The starting design is a 118-residue nanobody that sits against the helices of the manganese transport regulator from Bacillaceae, making contact mainly through CDR1 and CDR3.

Target: MERGAYSVVSPSEERYLEEIYYQVLENGYARISHIAKSLNVGVPSASRMAGRLSSQGYLDYEPYGIINLTKKGFAIGRELERNHKVLENFFRLVKLEEALIQQEVKNIEHHISSEAVGKIKAYLEMHTKMKS

Starting nanobody: EVQLVESGGGVVQPGGSLRLSCAASGFNFKYFPMYWYRQAAGIERELIATIKSDGGTKYVDSVKGRFTISRDNSENTMYLQMNSLRAEDTGLYYCARERPFDSRLLYWGQGTLVTVSS

Backbone model:
Amino acid sequence: MERGAYSVVSPSEERYLEEIYYQVLENGYARISHIAKSLNVGVPSASRMAGRLSSQGYLDYEPYGIINLTKKGFAIGRELERNHKVLENFFRLVKLEEALIQQEVKNIEHHISSEAVGKIKAYLEMHTKMKS
Amino acid sequence: EVQLVESGGGVVQPGGSLRLSCAASGFNFKYFPMYWYRQAAGIERELIATIKSDGGTKYVDSVKGRFTISRDNSENTMYLQMNSLRAEDTGLYYCARERPFDSRLLYWGQGTLVTVSS
Repeated sequence: MERGAYSVVSPSEERYLEEIYYQVLENGYARISHIAKSLNVGVPSASRMAGRLSSQGYLDYEPYGIINLTKKGFAIGRELERNHKVLENFFRLVKLEEALIQQEVKNIEHHISSEAVGKIKAYLEMHTKMKS
Repeated sequence: EVQLVESGGGVVQPGGSLRLSCAASGFNFKYFPMYWYRQAAGIERELIATIKSDGGTKYVDSVKGRFTISRDNSENTMYLQMNSLRAEDTGLYYCARERPFDSRLLYWGQGTLVTVSS
């Protein structure tokens, strides 16, 4: 996988960090049971992944409960959020139907390099009405 | 539950000033970019200003130089300072927040009415 080869985390790890980041932004913390439900996976699988991400320095995981992001984990989550929005706006700029945009972003967002997203972002900034 | 409450609207003469407030609750305000939209009668809501979590701002040309968006993260409040108001600024003003990972989903306040009367 191209993004996996150039990324510090795997696509599967990115999906977890993205969900954890969303829950931390909304609630101040994440819970294993909520993560598992959101990703449609079993609680044991979510718990194992959270443990692995914690050992890699991305989150502070405590069994049976509360997960938070380290500074390192939060930085990845914020980058994923920014990239997701760039891809949504790119598909919107090229007039892809709104109903398809979320699926297409979901299909590619963990498999596209940060460099490619950066180029797309620069293109968007040249072609939108909201400028700094 | 995400809640956004606008206030500070009113009636003002052309050339006058108003300061709008948006009180936020139910989420970690400091981490979210925030937006001001306005809606004149018979027109779709128009994005007019954006403020990033780090304080960076963007404006549409029609308000640039006249309106200033700001935020106070300790008070969970966003502001819009509106100066040199014109009749075309009349409308319902909304603050908004996007849903992470789905930018078409916006959380809205109820709006506050600004009337610039000639």

Numbering runs sequentially along each chain, and residues are the nanobody's unless marked as the target's. In CDR3, F101 nestles among target E18, Y21, Y22, L80, E81 and H84, while R97 and E98 form salt bridges with target E26 and K85, respectively. CDR1 gathers around target L25.

All structures and effects come from comparing computed models of the complex, not from measurement. Each variant is built on the template, the best design so far.

## Variant 1

Is predicted binding worse or better with Y59->R/R99->G?

Prediction: Worse. In the template, R99 rests against target Y22 and CDR2's Y59 grazes target M130 and K131. The variant cannot be placed reliably. Glycine may loosen CDR3, but either substitution could be responsible.

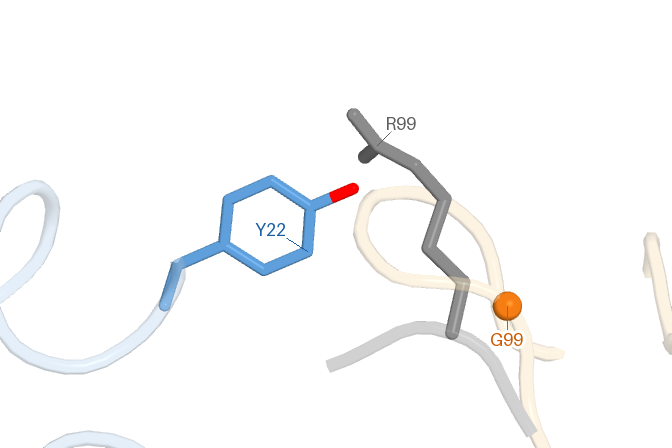
R99->G beside target Y22, overlaid on the template's pose, with the old side chain gray, the new orange and target residues blue. Dashes in these pictures mark polar contacts in a single prediction; only those that persist from model to model count as bonds in the text.

## Variant 2

Does F101->L/S103->N bring stronger predicted binding than the template's?

Prediction: No, binding weakens greatly, and no dependable pose emerges. Leucine may fill the F101 pocket poorly, while asparagine may disrupt the hydrogen bonding of S103 to target E88. Their effects cannot be separated.

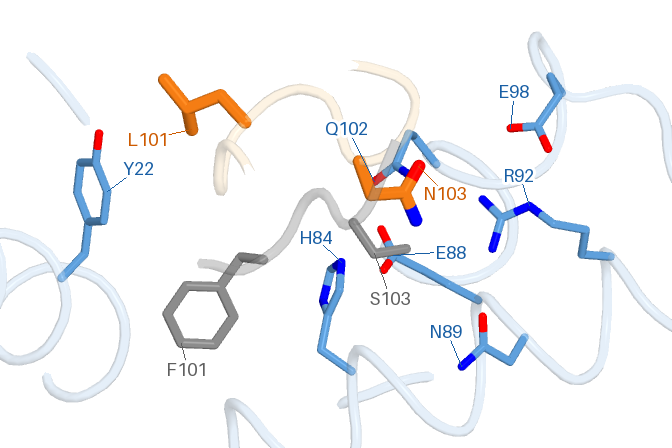
F101->L/S103->N overlaid on the template's pose, near target Y22, H84 and E88.

## Variant 3

What is the expected binding consequence of D102->Y?

Prediction: Reduced binding, with an uncertain pose. CDR3's D102 hydrogen-bonds to target Q102 but lies near the like-charged target E88. Losing that bond or adding a bulky ring may outweigh any relief from repulsion.

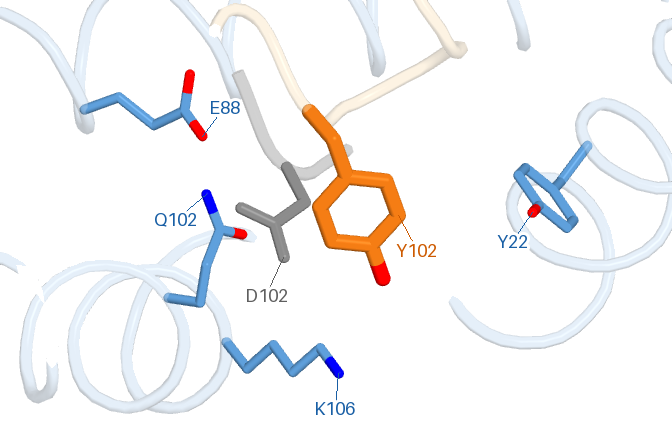
D102->Y with target E88, Q102 and K106.

## Variant 4

Is modelled binding worse or better with D102->R?

Prediction: Worse. Arginine could in principle pair with target E88, yet the nanobody finds no convincing placement. The short aspartate's fit against target Q102 may matter more than charge matching.

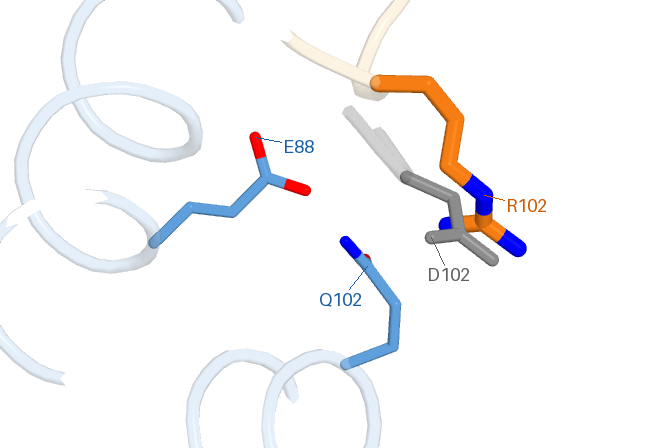
D102->R with target E88 and Q102.

## Variant 5

Does N28->F strengthen predicted binding?

Prediction: No, binding roughly matches the template, which is retained. CDR1's N28 hydrogen-bonds to the backbone of target V24 and L25, whereas phenylalanine only brushes them. A new hydrogen bond from R99 to target Y22 may compensate.

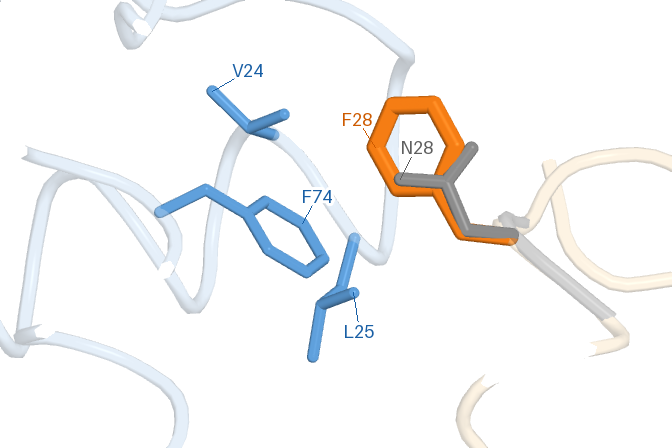
N28->F near target V24, L25 and F74, with the template overlaid on the new pose.

## Variant 6

How is Y31->P/R104->S expected to affect binding?

Prediction: Greatly reduced binding, without a reliable pose. In the template, Y31 lies against target L25 and F74, while R104 skims target R92, E98 and Q102. Proline removes an aromatic contact and may distort CDR1, though this pair alone cannot assign the loss.

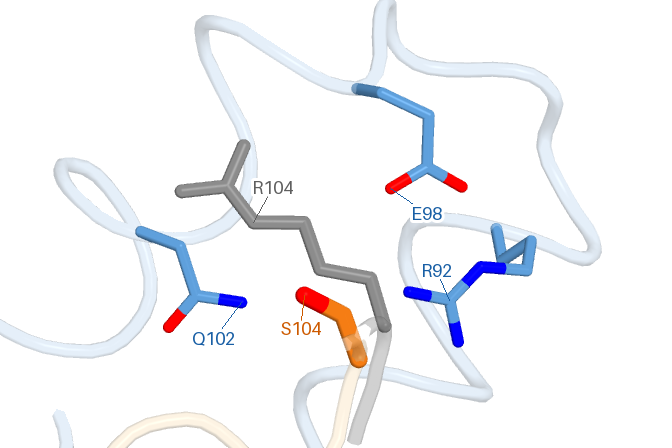
R104->S overlaid on the template's pose, near target R92, E98 and Q102.

## Variant 7

Is predicted binding worse or better with N28->I?

Prediction: Better. Isoleucine gives up asparagine's side-chain hydrogen bonds but keeps the backbone bond to target L25 and fits against target L25, N27 and G28. A compact, branched hydrophobe seems to suit this helix end better than a large ring. This variant becomes the template.

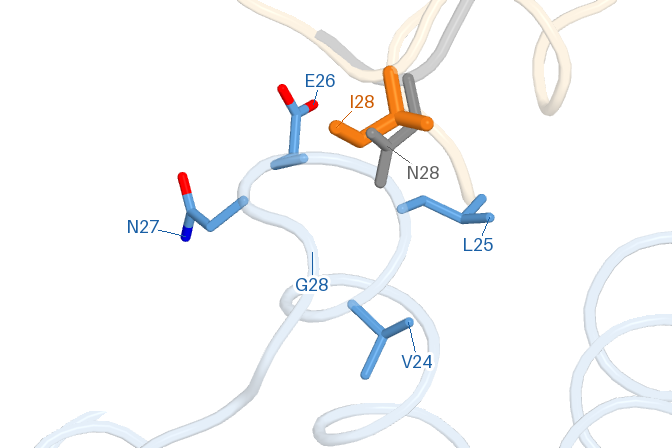
N28->I with target L25, N27 and G28.

## Variant 8

Does D102->R strengthen predicted binding now that I28 is present?

Prediction: No, binding weakens sharply. Replacing the aspartate that bonds to target Q102 again leaves the pose unresolved, suggesting that better CDR1 packing cannot offset this change in CDR3.

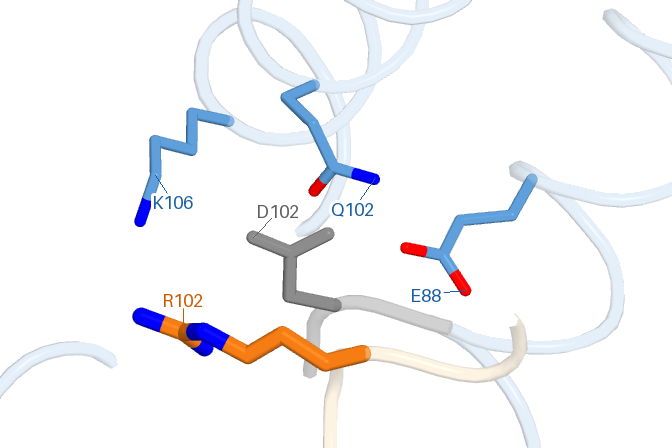
D102->R with target E88, Q102 and K106.

## Variant 9

What is the modelled binding consequence of Y35->E/K58->I?

Prediction: Reduced binding. CDR1's Y35 hydrogen-bonds to target K85, and CDR2's K58 leans on target M130 and K131. Neither replacement holds a steady contact. Glutamate may be too short to reach target K85, though either loss could matter.

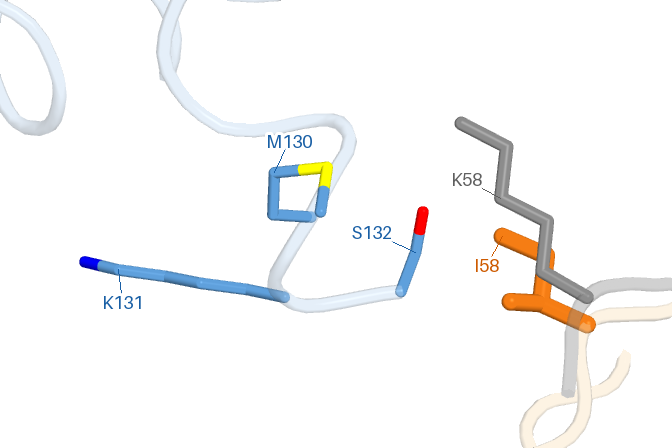
K58->I with target M130, K131 and S132.

## Variant 10

Is computed binding worse or better with P100->L?

Prediction: Neither; it is about unchanged, and proline stays. Leucine keeps the contact with target Y22 and adds target L25 and E81, but neighbouring F101 loses target L80. These changes may cancel.

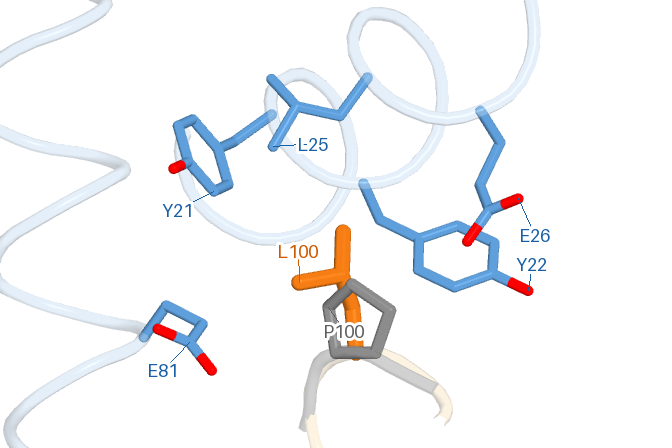
P100->L with target Y22, L25 and E81.

## Variant 11

Does R104->P give stronger predicted binding?

Prediction: No, binding is far weaker. R104 rests on target Q102 in the template, while the variant has no trustworthy pose. Proline restricts the backbone and removes its amide hydrogen, which may deform CDR3.

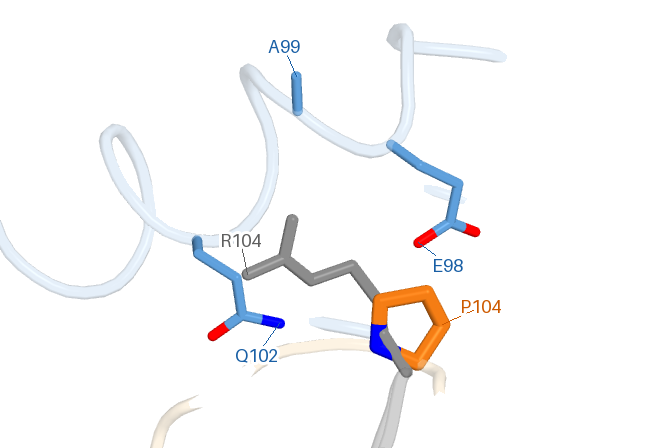
R104->P overlaid on the template's pose, near target E98, A99 and Q102.

## Variant 12

What does F101->M do to expected binding?

Prediction: It greatly reduces binding and leaves the placement uncertain. Methionine is hydrophobic but flexible, and probably cannot reproduce the flat ring's fit among target Y21, Y22 and H84.

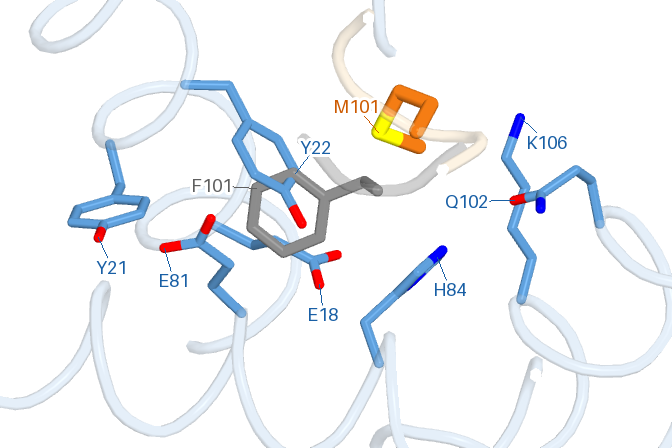
F101->M with target Y21, Y22 and H84.

## Variant 13

Is predicted binding worse or better with D102->G?

Prediction: Far worse, with no settled pose. Glycine removes the side chain that bonds to target Q102 and may slacken the loop. Since tyrosine and arginine also lose ground, aspartate itself appears important.

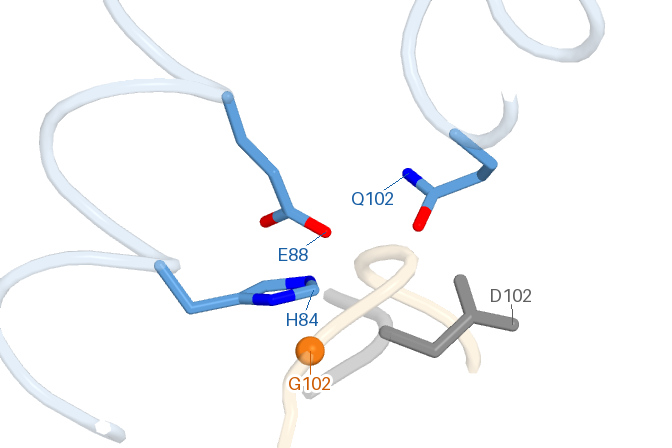
D102->G with target H84, E88 and Q102.

## Variant 14

Does R104->S alone strengthen modelled binding?

Prediction: No, binding stays about level and the template stands. Serine gives up the contact with target Q102 and merely skirts target R92 and E98. Arginine thus seems dispensable, pointing to proline as the likely problem in variants 6 and 11.

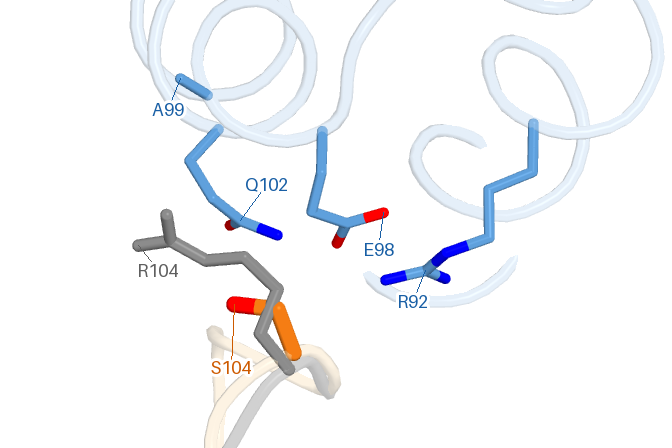
R104->S with target R92, E98 and Q102.

## Variant 15

What is the predicted binding consequence of F27->H?

Prediction: Reduced binding. Both side chains hardly reach the target, yet the pose shifts. Y31 loses target L25, F101 loses target L80, and D102 loses its hydrogen bond to target Q102. I28 and Y31 find other contacts, but R104 approaches the like-charged target R92. F27 may support CDR1's shape from within.

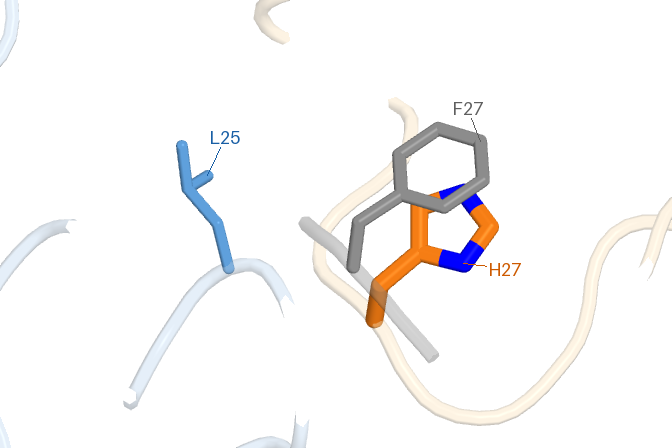
F27->H near target L25, with the template overlaid on the new pose.

## Variant 16

Is expected binding worse or better with F32->H/S53->E?

Prediction: Better. Histidine keeps phenylalanine's contact with target L25 and adds a hydrogen bond to its backbone. In CDR2, where serine scarcely reaches target R78, the longer, acidic glutamate forms salt bridges with target R78 and R82. Either substitution could drive the gain, and both enter the template.

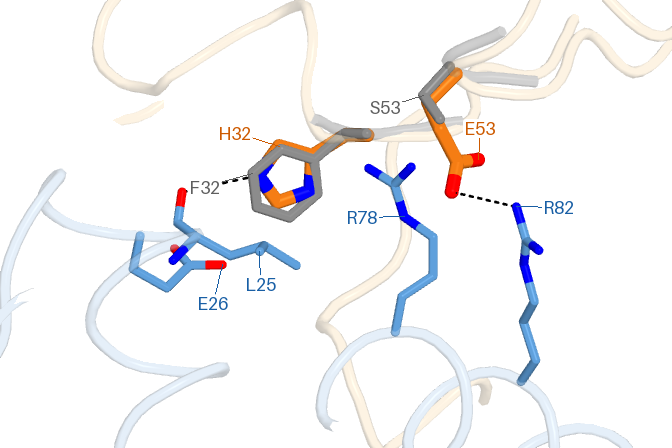
F32->H/S53->E with target L25, R78 and R82.

## Variant 17

Does R104->A bring stronger predicted binding?

Prediction: Yes, and it is carried forward. Arginine lies against target E98 in this template, whereas alanine only grazes target R92 and E98. Elsewhere, I28 recovers contacts with target L25 and N27 that had lapsed, and contacts with target K131 and S132 disappear. The local contacts do not explain why alanine helps when serine, on an earlier template, does not.

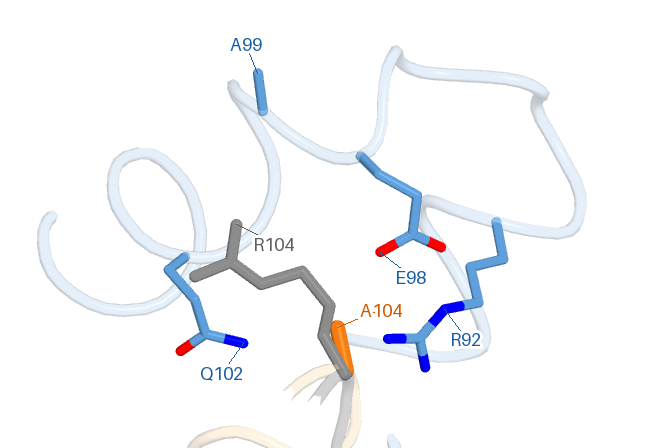
R104->A with target R92, E98 and Q102.

## Variant 18

How does F101->I affect computed binding?

Prediction: Greatly reduced binding. Isoleucine keeps the backbone hydrogen bond to target H84, but its packing shrinks to target Y22 alone. I28 also loses target L25, and Y35 its bond to target K85. A new salt bridge from D102 to target R92 apparently cannot make up for the underfilled pocket.

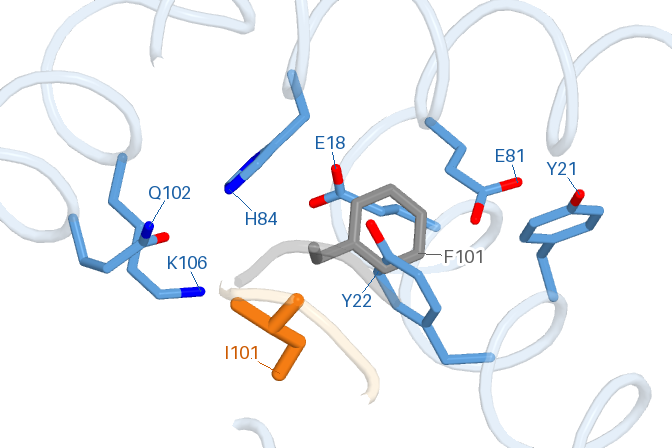
F101->I with target Y21, Y22 and H84.

## What the target wants

The best design is variant 17, which carries N28->I/F32->H/S53->E/R104->A and is predicted to bind far better than the start, with a confidently modelled interface.

Final nanobody: EVQLVESGGGVVQPGGSLRLSCAASGFIFKYHPMYWYRQAAGIERELIATIKEDGGTKYVDSVKGRFTISRDNSENTMYLQMNSLRAEDTGLYYCARERPFDSALLYWGQGTLVTVSS

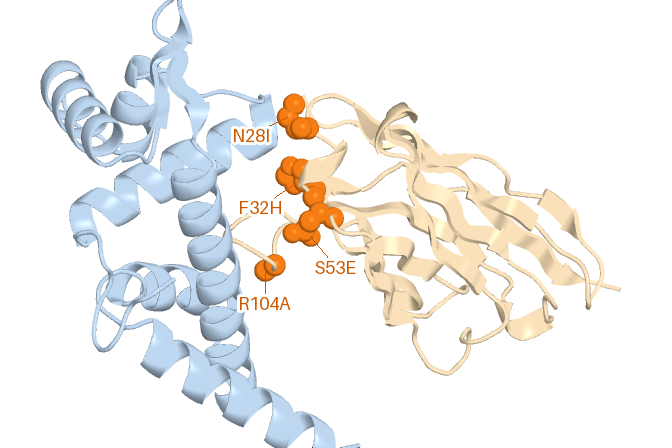
The final complex, with the target pale blue, the nanobody pale orange and side chains that differ from the start as orange spheres.

The predictions favor a CDR3 that sets phenylalanine at 101 among the target's helices and aspartate at 102 against target Q102. Around them, R97 pairs with target E26, E98 and Y35 engage target K85, and S103 hydrogen-bonds to target E88 and R92.

In CDR1, they favor surrounding target L25 with a branched hydrophobe at 28 and rings at 31 and 32, while keeping F27. Histidine at 32 and glutamate at 53 are favored as a pair, although the E53 salt bridges are not among the final model's firm contacts. Position 100 tolerates leucine, and 104 does best with a small alanine.

The predictions argue against non-aromatic replacements at 101, proline at 104 and probably 31, and replacing D102 merely because a like charge sits nearby.